Student: The target is a family 4 glycosyltransferase from Vibrio: MKVIHVVRQFSPAIGGLENFVFDLIKAQLAQGIDASVVTLDRRYDSGEALAPSERIQGIRVERIPFFGSYKYPIAPKVLSTIREADIVHVHAIDFFVDYLALTHFIHKKPMVVSTHGGFFHTKFAKNLKKAYFNTITRASLTRSRRIVACSENDQNLFATLNPRKTQLIENGVNTAKFYSGVPQHFTKQMLFIGRFSDNKRIDTLIKWFVEIVQHDPQFHLVIAGKDWDNNLKMLASLVNQHLLTSNIHFKLEATENELSELVANSSFIVSASEYEGFGMTIIEGMAGGLIPIMSNIESFQKIHQSTGCGWIVDFEKSGSALHWLEQFNQRDDILELKRTSIAEAQRYSWPFVSQQFTQVYEDVLA

The starting design is a 79-residue minibinder: MNEFNLTEEEVDELSKKYYEKHLPDFLEIAKEESKGQGFSNDIGRRIKEKLVAKAPTEFRKQMVGILANLMLGLYFALM

How does it sit?

Tutor: All structures and binding effects here are predictions, not experimental findings. On binder helix 1, Glu8 and Asp12 form salt bridges with target Arg143, while Ser15, Lys16 and Tyr19 rest against target Phe105. Helix 3 lies across a largely hydrophobic target surface including Ile74, Tyr99 and Ile136, and a loop reaches target Phe67.

Student: Binder loop residues Phe4 and Phe39 respectively graze target Arg138 and contact target Phe67. Weaker or stronger: the mutant with Phe4Glu and Phe39Met?

Tutor: Stronger, by prediction, so it becomes the reference, the design that mutations build on and are compared with. Glu4 still only grazes, but Met39 reaches target Pro65, Phe66, Phe67 and Pro76. Binder Met63 leaves target Leu128. Flexible methionine may fit the nonpolar patch better, though neither mutation is tested alone.

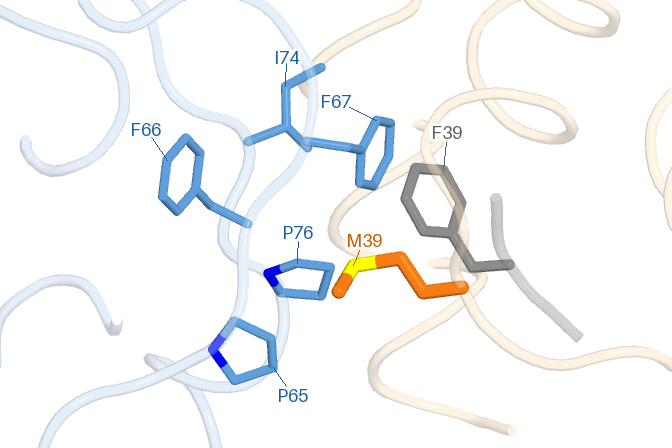
Phe39Met near target Pro65, Phe66, Phe67 and Pro76, with the old side chain gray, the new orange and target residues blue. Throughout, dashed lines are the polar contacts of just the one model drawn; the description keeps to bonds found in a majority of the models.

Student: Binder Glu9, in helix 1, brushes target Arg143, and loop residue Ser40 brushes target Phe67. Does Glu9Arg with Ser40Ala leave binding unchanged?

Tutor: No, predicted binding goes down sharply, and no reliable pose emerges. Such faint contacts explain little, though the new arginine might repel target Arg143.

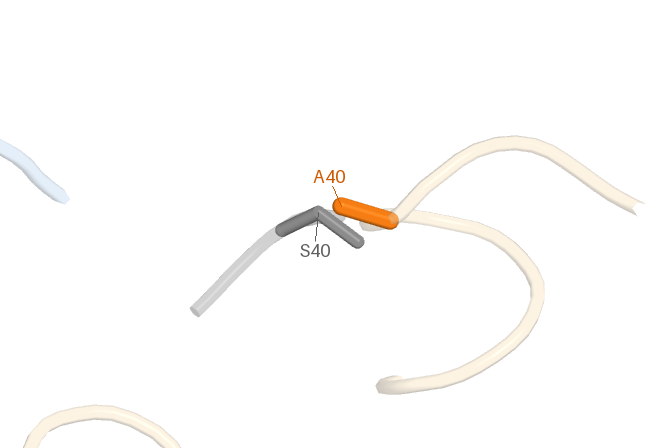
Ser40Ala, with the mutant laid onto the reference pose.

Student: Binder Asn69, in helix 3, contacts target Tyr72 and Ile74, while its terminal Met79 has no steady partner. Is binding enhanced by Asn69Asp with Met79Ile?

Tutor: No, it is predicted to diminish, and the binder's placement is uncertain. A charge beside those hydrophobic side chains may be costly in this pose.

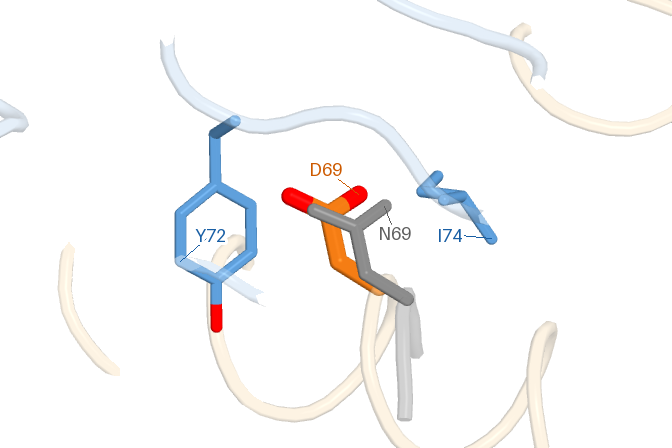
Asn69Asp beside target Tyr72 and Ile74.

Student: Is it true that Lys16Ser with Asn69Ser would leave binding unaffected? The lysine leans on target Phe105, the asparagine on target Tyr72 and Ile74.

Tutor: No, modelled binding drops steeply, with no dependable pose. Serine may be too short to keep either set of contacts.

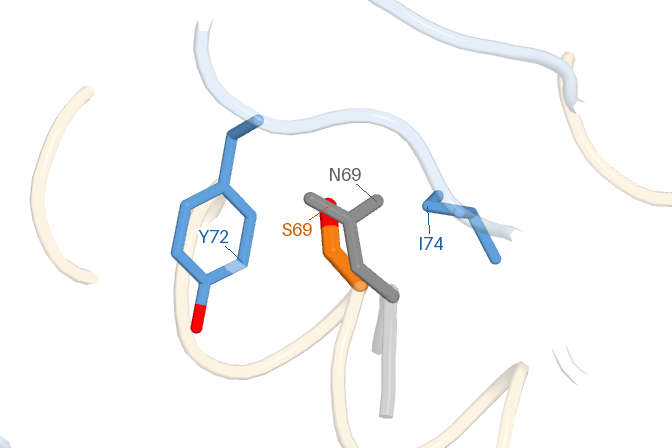
Asn69Ser beside target Tyr72 and Ile74.

Student: In the binder's tail, Ala77 touches target Pro76 and Met79 has no lasting contact. Would you call Ala77Gly with Met79Ile a stronger or weaker binder?

Tutor: Much stronger, as computed, and both mutations join the reference. The pose shifts, and Ile79 meets target Pro76 as Gly77 lets go. Binder Ser15 gains a hydrogen bond to the backbone of target Leu102, while Gln62 and Met63 gain target Ile136 and Leu102, respectively. Binder Tyr19 loses target Leu102 and Thr103, and Met39 loses target Pro65. Glycine may let the tail turn to present isoleucine, which could explain why Met79Ile appears in a weaker mutant without it.

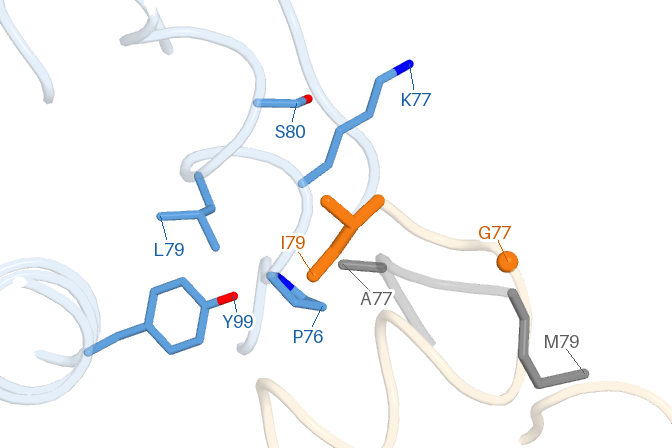
Ala77Gly and Met79Ile near target Pro76, Lys77 and Ser80, with the old binder laid onto the new pose.

Student: Binder Glu8 forms salt bridges with target Arg143, Arg145 and Lys165, and Lys16 still touches target Phe105. Before I order Glu8Gln with Lys16Trp, does the pair hurt binding?

Tutor: Yes, predicted binding suffers badly. The binder sits differently, with Gln8 lacking a steady partner and Trp16 against target Leu102 and Ala139. Removing the charge plausibly releases an anchor, while bulky tryptophan may favor another placement.

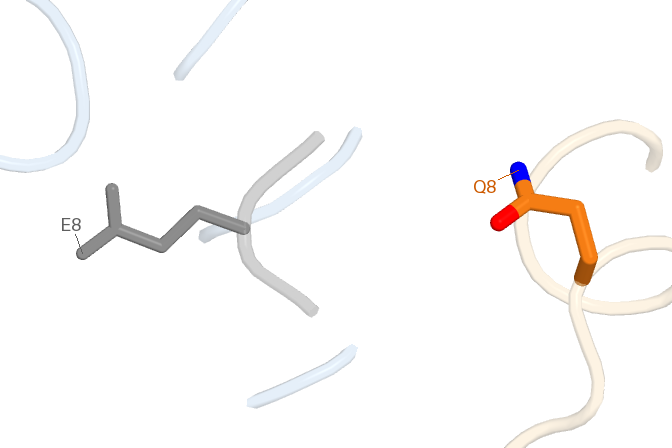
Glu8Gln, with the old binder laid onto the new pose.

Student: On binder helix 3, Met63 contacts target Leu102 and Ile136, and Asn69 now meets target Ile74, Phe95 and Tyr99. Weaker or stronger: Met63Phe with Asn69Ile?

Tutor: Far weaker in the prediction, with no convincing pose. Both replacements are hydrophobic, so shape may be the problem: a rigid ring or branched side chain need not fit where the originals do.

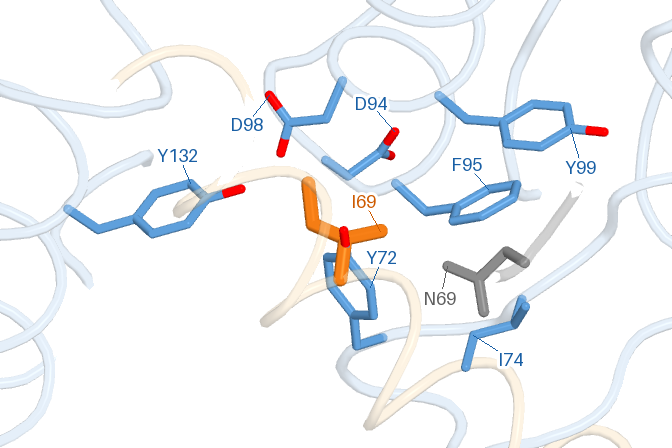
Asn69Ile laid onto the reference pose, near target Ile74, Phe95 and Tyr99.

Student: Binder Asp12 shares target Arg143 with Glu8, hydrogen-bonds to target His104 and touches target Phe105. Does Glu8Tyr with Asp12Val leave binding unchanged?

Tutor: No, expected binding falls a long way, and the pose is unresolved. Neither replacement can form a salt bridge, which probably leaves the target's basic patch without partners.

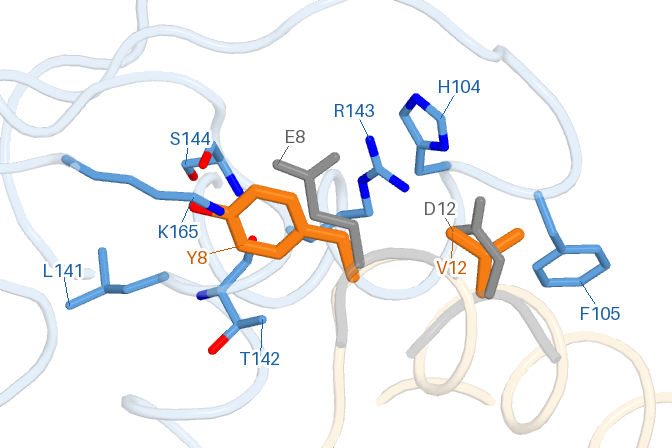
Glu8Tyr and Asp12Val laid onto the reference pose, near target His104, Arg143 and Lys165.

Student: Binder Asp42, in helix 2, has no steady contact, while Asn69 sits against target Ile74, Phe95 and Tyr99. Is binding enhanced by Asp42Glu with Asn69Asp?

Tutor: No, predicted binding is essentially unaltered, so the reference stays. Asp69 keeps target Ile74 and Tyr99 but loses Phe95. Aspartate resembles asparagine in shape, which may suffice here. The earlier Asn69Asp mutant has a different starting pose and companion mutation, and either could explain the contrast.

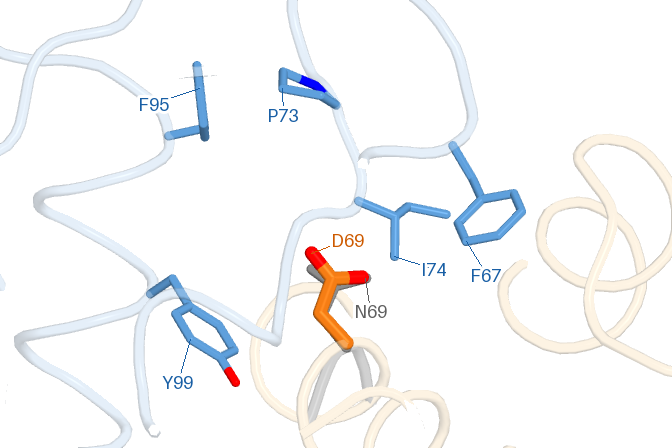
Asn69Asp near target Ile74, Phe95 and Tyr99.

Student: Binder Met39 touches target Phe67, and Leu70, in helix 3, touches target Thr103. Is it true that Met39Phe with Leu70Ala would leave binding unaffected?

Tutor: No, computed binding drops greatly, without a trustworthy pose. Alanine may leave a gap under helix 3, and restoring phenylalanine may undo a better loop fit. Their shares cannot be separated.

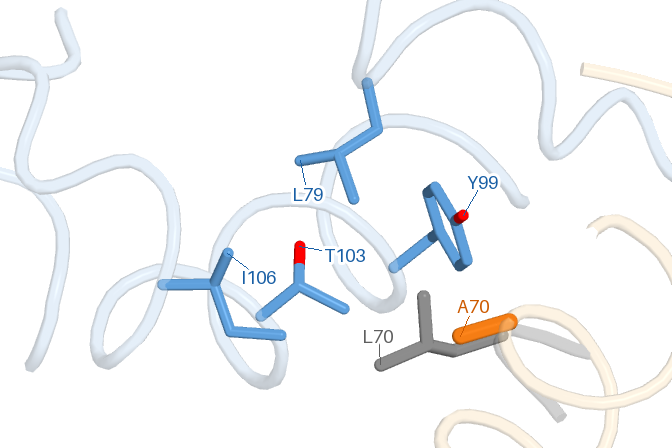
Leu70Ala laid onto the reference pose, near target Tyr99, Thr103 and Ile106.

Student: Binder Leu67, in helix 3, rests on target Leu102, and Ile79 on target Pro76. Would Leu67Ala with Ile79Lys make a stronger or weaker binder?

Tutor: A much weaker one, by prediction. Neither new residue holds a contact, and the pose shifts. Binder Val11 loses target Ala139 and Arg143, and Ser15 loses its hydrogen bond. Binder Met1 picks up target Thr135, and Phe59 and Gln62 reach target Leu128, apparently too little to replace the lost hydrophobic packing.

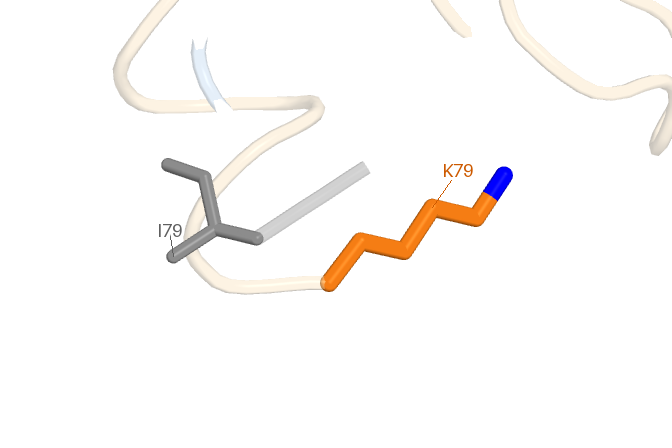
Ile79Lys, with the old binder laid onto the new pose.

Student: Binder Lys16 lies against target Phe105, and Gly73, in helix 3, skims target Pro76. Before I order Lys16Asn with Gly73Met, does it hurt binding?

Tutor: Yes, modelled binding suffers severely, and no clear pose remains. Methionine may crowd a close approach to the target, while asparagine lacks lysine's long carbon chain for covering an aromatic ring.

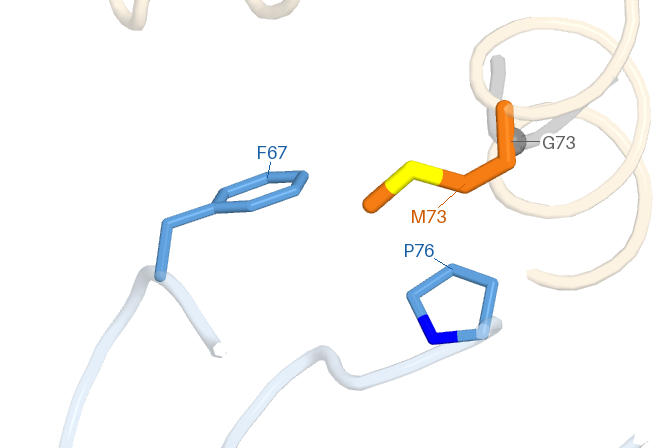
Gly73Met near target Phe67 and Pro76.

Student: Weaker or stronger: Lys16Pro with Leu70Tyr, replacing side chains that touch target Phe105 and Thr103, respectively?

Tutor: Far weaker, as predicted, with no reliable placement. Proline lacks the backbone hydrogen that helices use and may disrupt helix 1. Tyrosine may be too large for leucine's space.

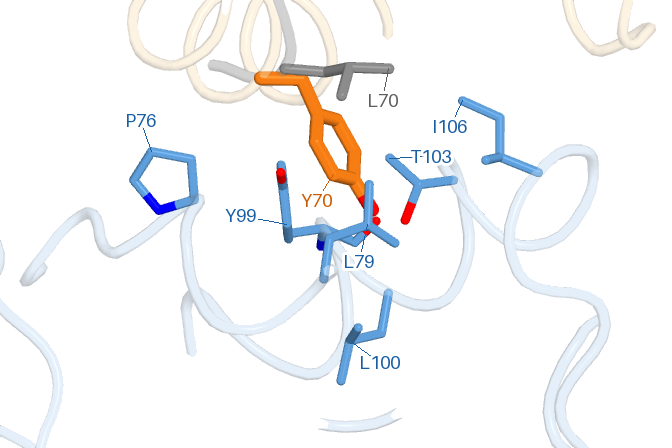
Leu70Tyr laid onto the reference pose, near target Tyr99, Leu100 and Thr103.

Student: Binder Ser15 hydrogen-bonds to target Leu102's backbone and contacts that residue and Phe105. Binder Leu67 also meets target Leu102. Is binding enhanced by Ser15Gln with Leu67Thr?

Tutor: No, expected binding is diminished. Gln15 keeps the packing and hydrogen-bonds instead to target Arg143 and the backbone of target Ala101, but Thr67 hardly reaches target Leu102. The new bonds seemingly fail to offset the lost hydrophobic contact.

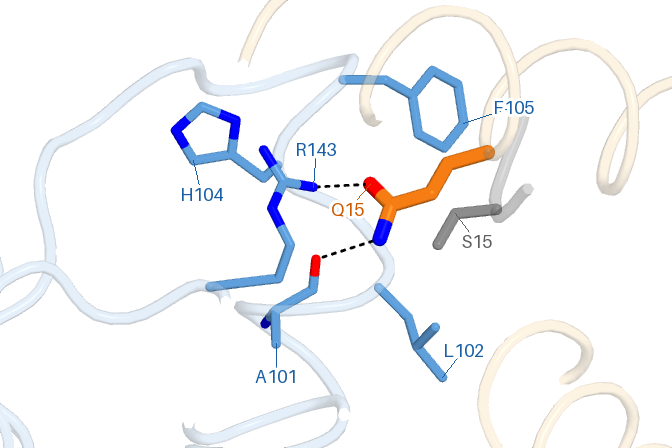
Ser15Gln near target Ala101, Leu102, Phe105 and Arg143.

Student: Binder Asn41, in helix 2, hydrogen-bonds to target Gly68's backbone, and Asn69 contacts target Ile74, Phe95 and Tyr99. Is it true that Asn41Glu with Asn69Pro would leave binding unaffected?

Tutor: No, predicted binding drops heavily, and the pose is uncertain. Proline probably distorts helix 3, and glutamate may be unable to keep the hydrogen bond.

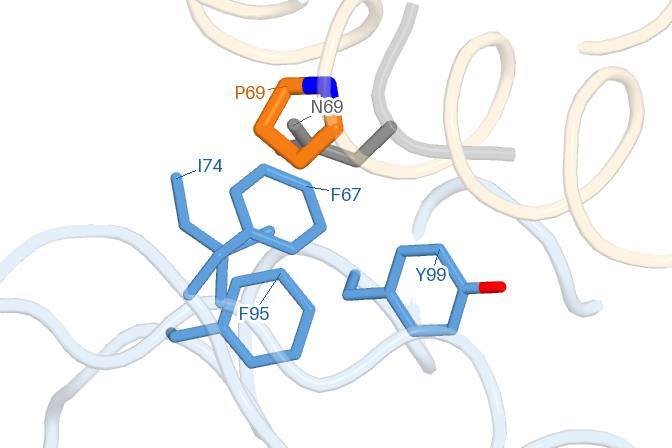
Asn69Pro laid onto the reference pose, near target Ile74, Phe95 and Tyr99.

Student: Which design comes out best overall?

Tutor: The reference carrying Phe4Glu, Phe39Met, Ala77Gly and Met79Ile. It is predicted to bind far better than the start, with a confidently modelled interface: MNEENLTEEEVDELSKKYYEKHLPDFLEIAKEESKGQGMSNDIGRRIKEKLVAKAPTEFRKQMVGILANLMLGLYFGLI

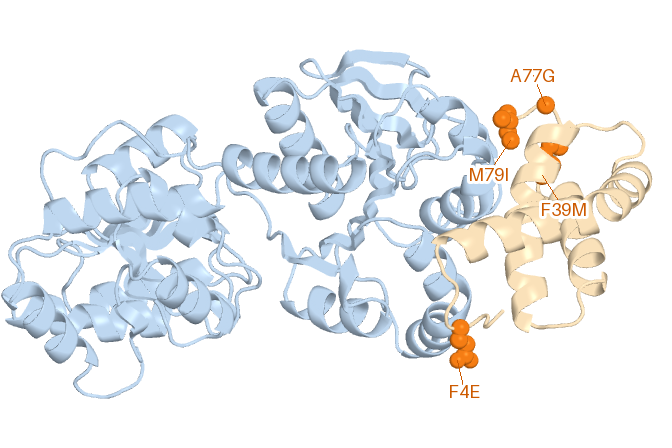
The final complex, with the target pale blue, the binder pale orange and side chains that differ from the start as orange spheres.

Student: What does this target want from a binder?

Tutor: The predictions favor acidic residues at binder positions 8 and 12, facing the basic patch around target Arg143. Along the same helix, they favor a small hydrogen-bonding serine at 15 and lysine's long chain at 16, against target Phe105.

They also favor aliphatic side chains at binder positions 63, 67 and 70, over target Leu102, Thr103 and Ile136, and an asparagine-shaped residue at 69, where aspartate can be tolerated. Flexible Met39 covers target Phe67, and a tail with Gly77 and Ile79 reaches target Pro76.

Because the mutations come in pairs, each single preference is an inference. Overall, the predictions argue against neutralizing the acidic pair, shortening or enlarging the hydrophobic side chains on helix 3, crowding binder Gly73, putting lysine at the tail's tip, or placing proline in the contacting helices.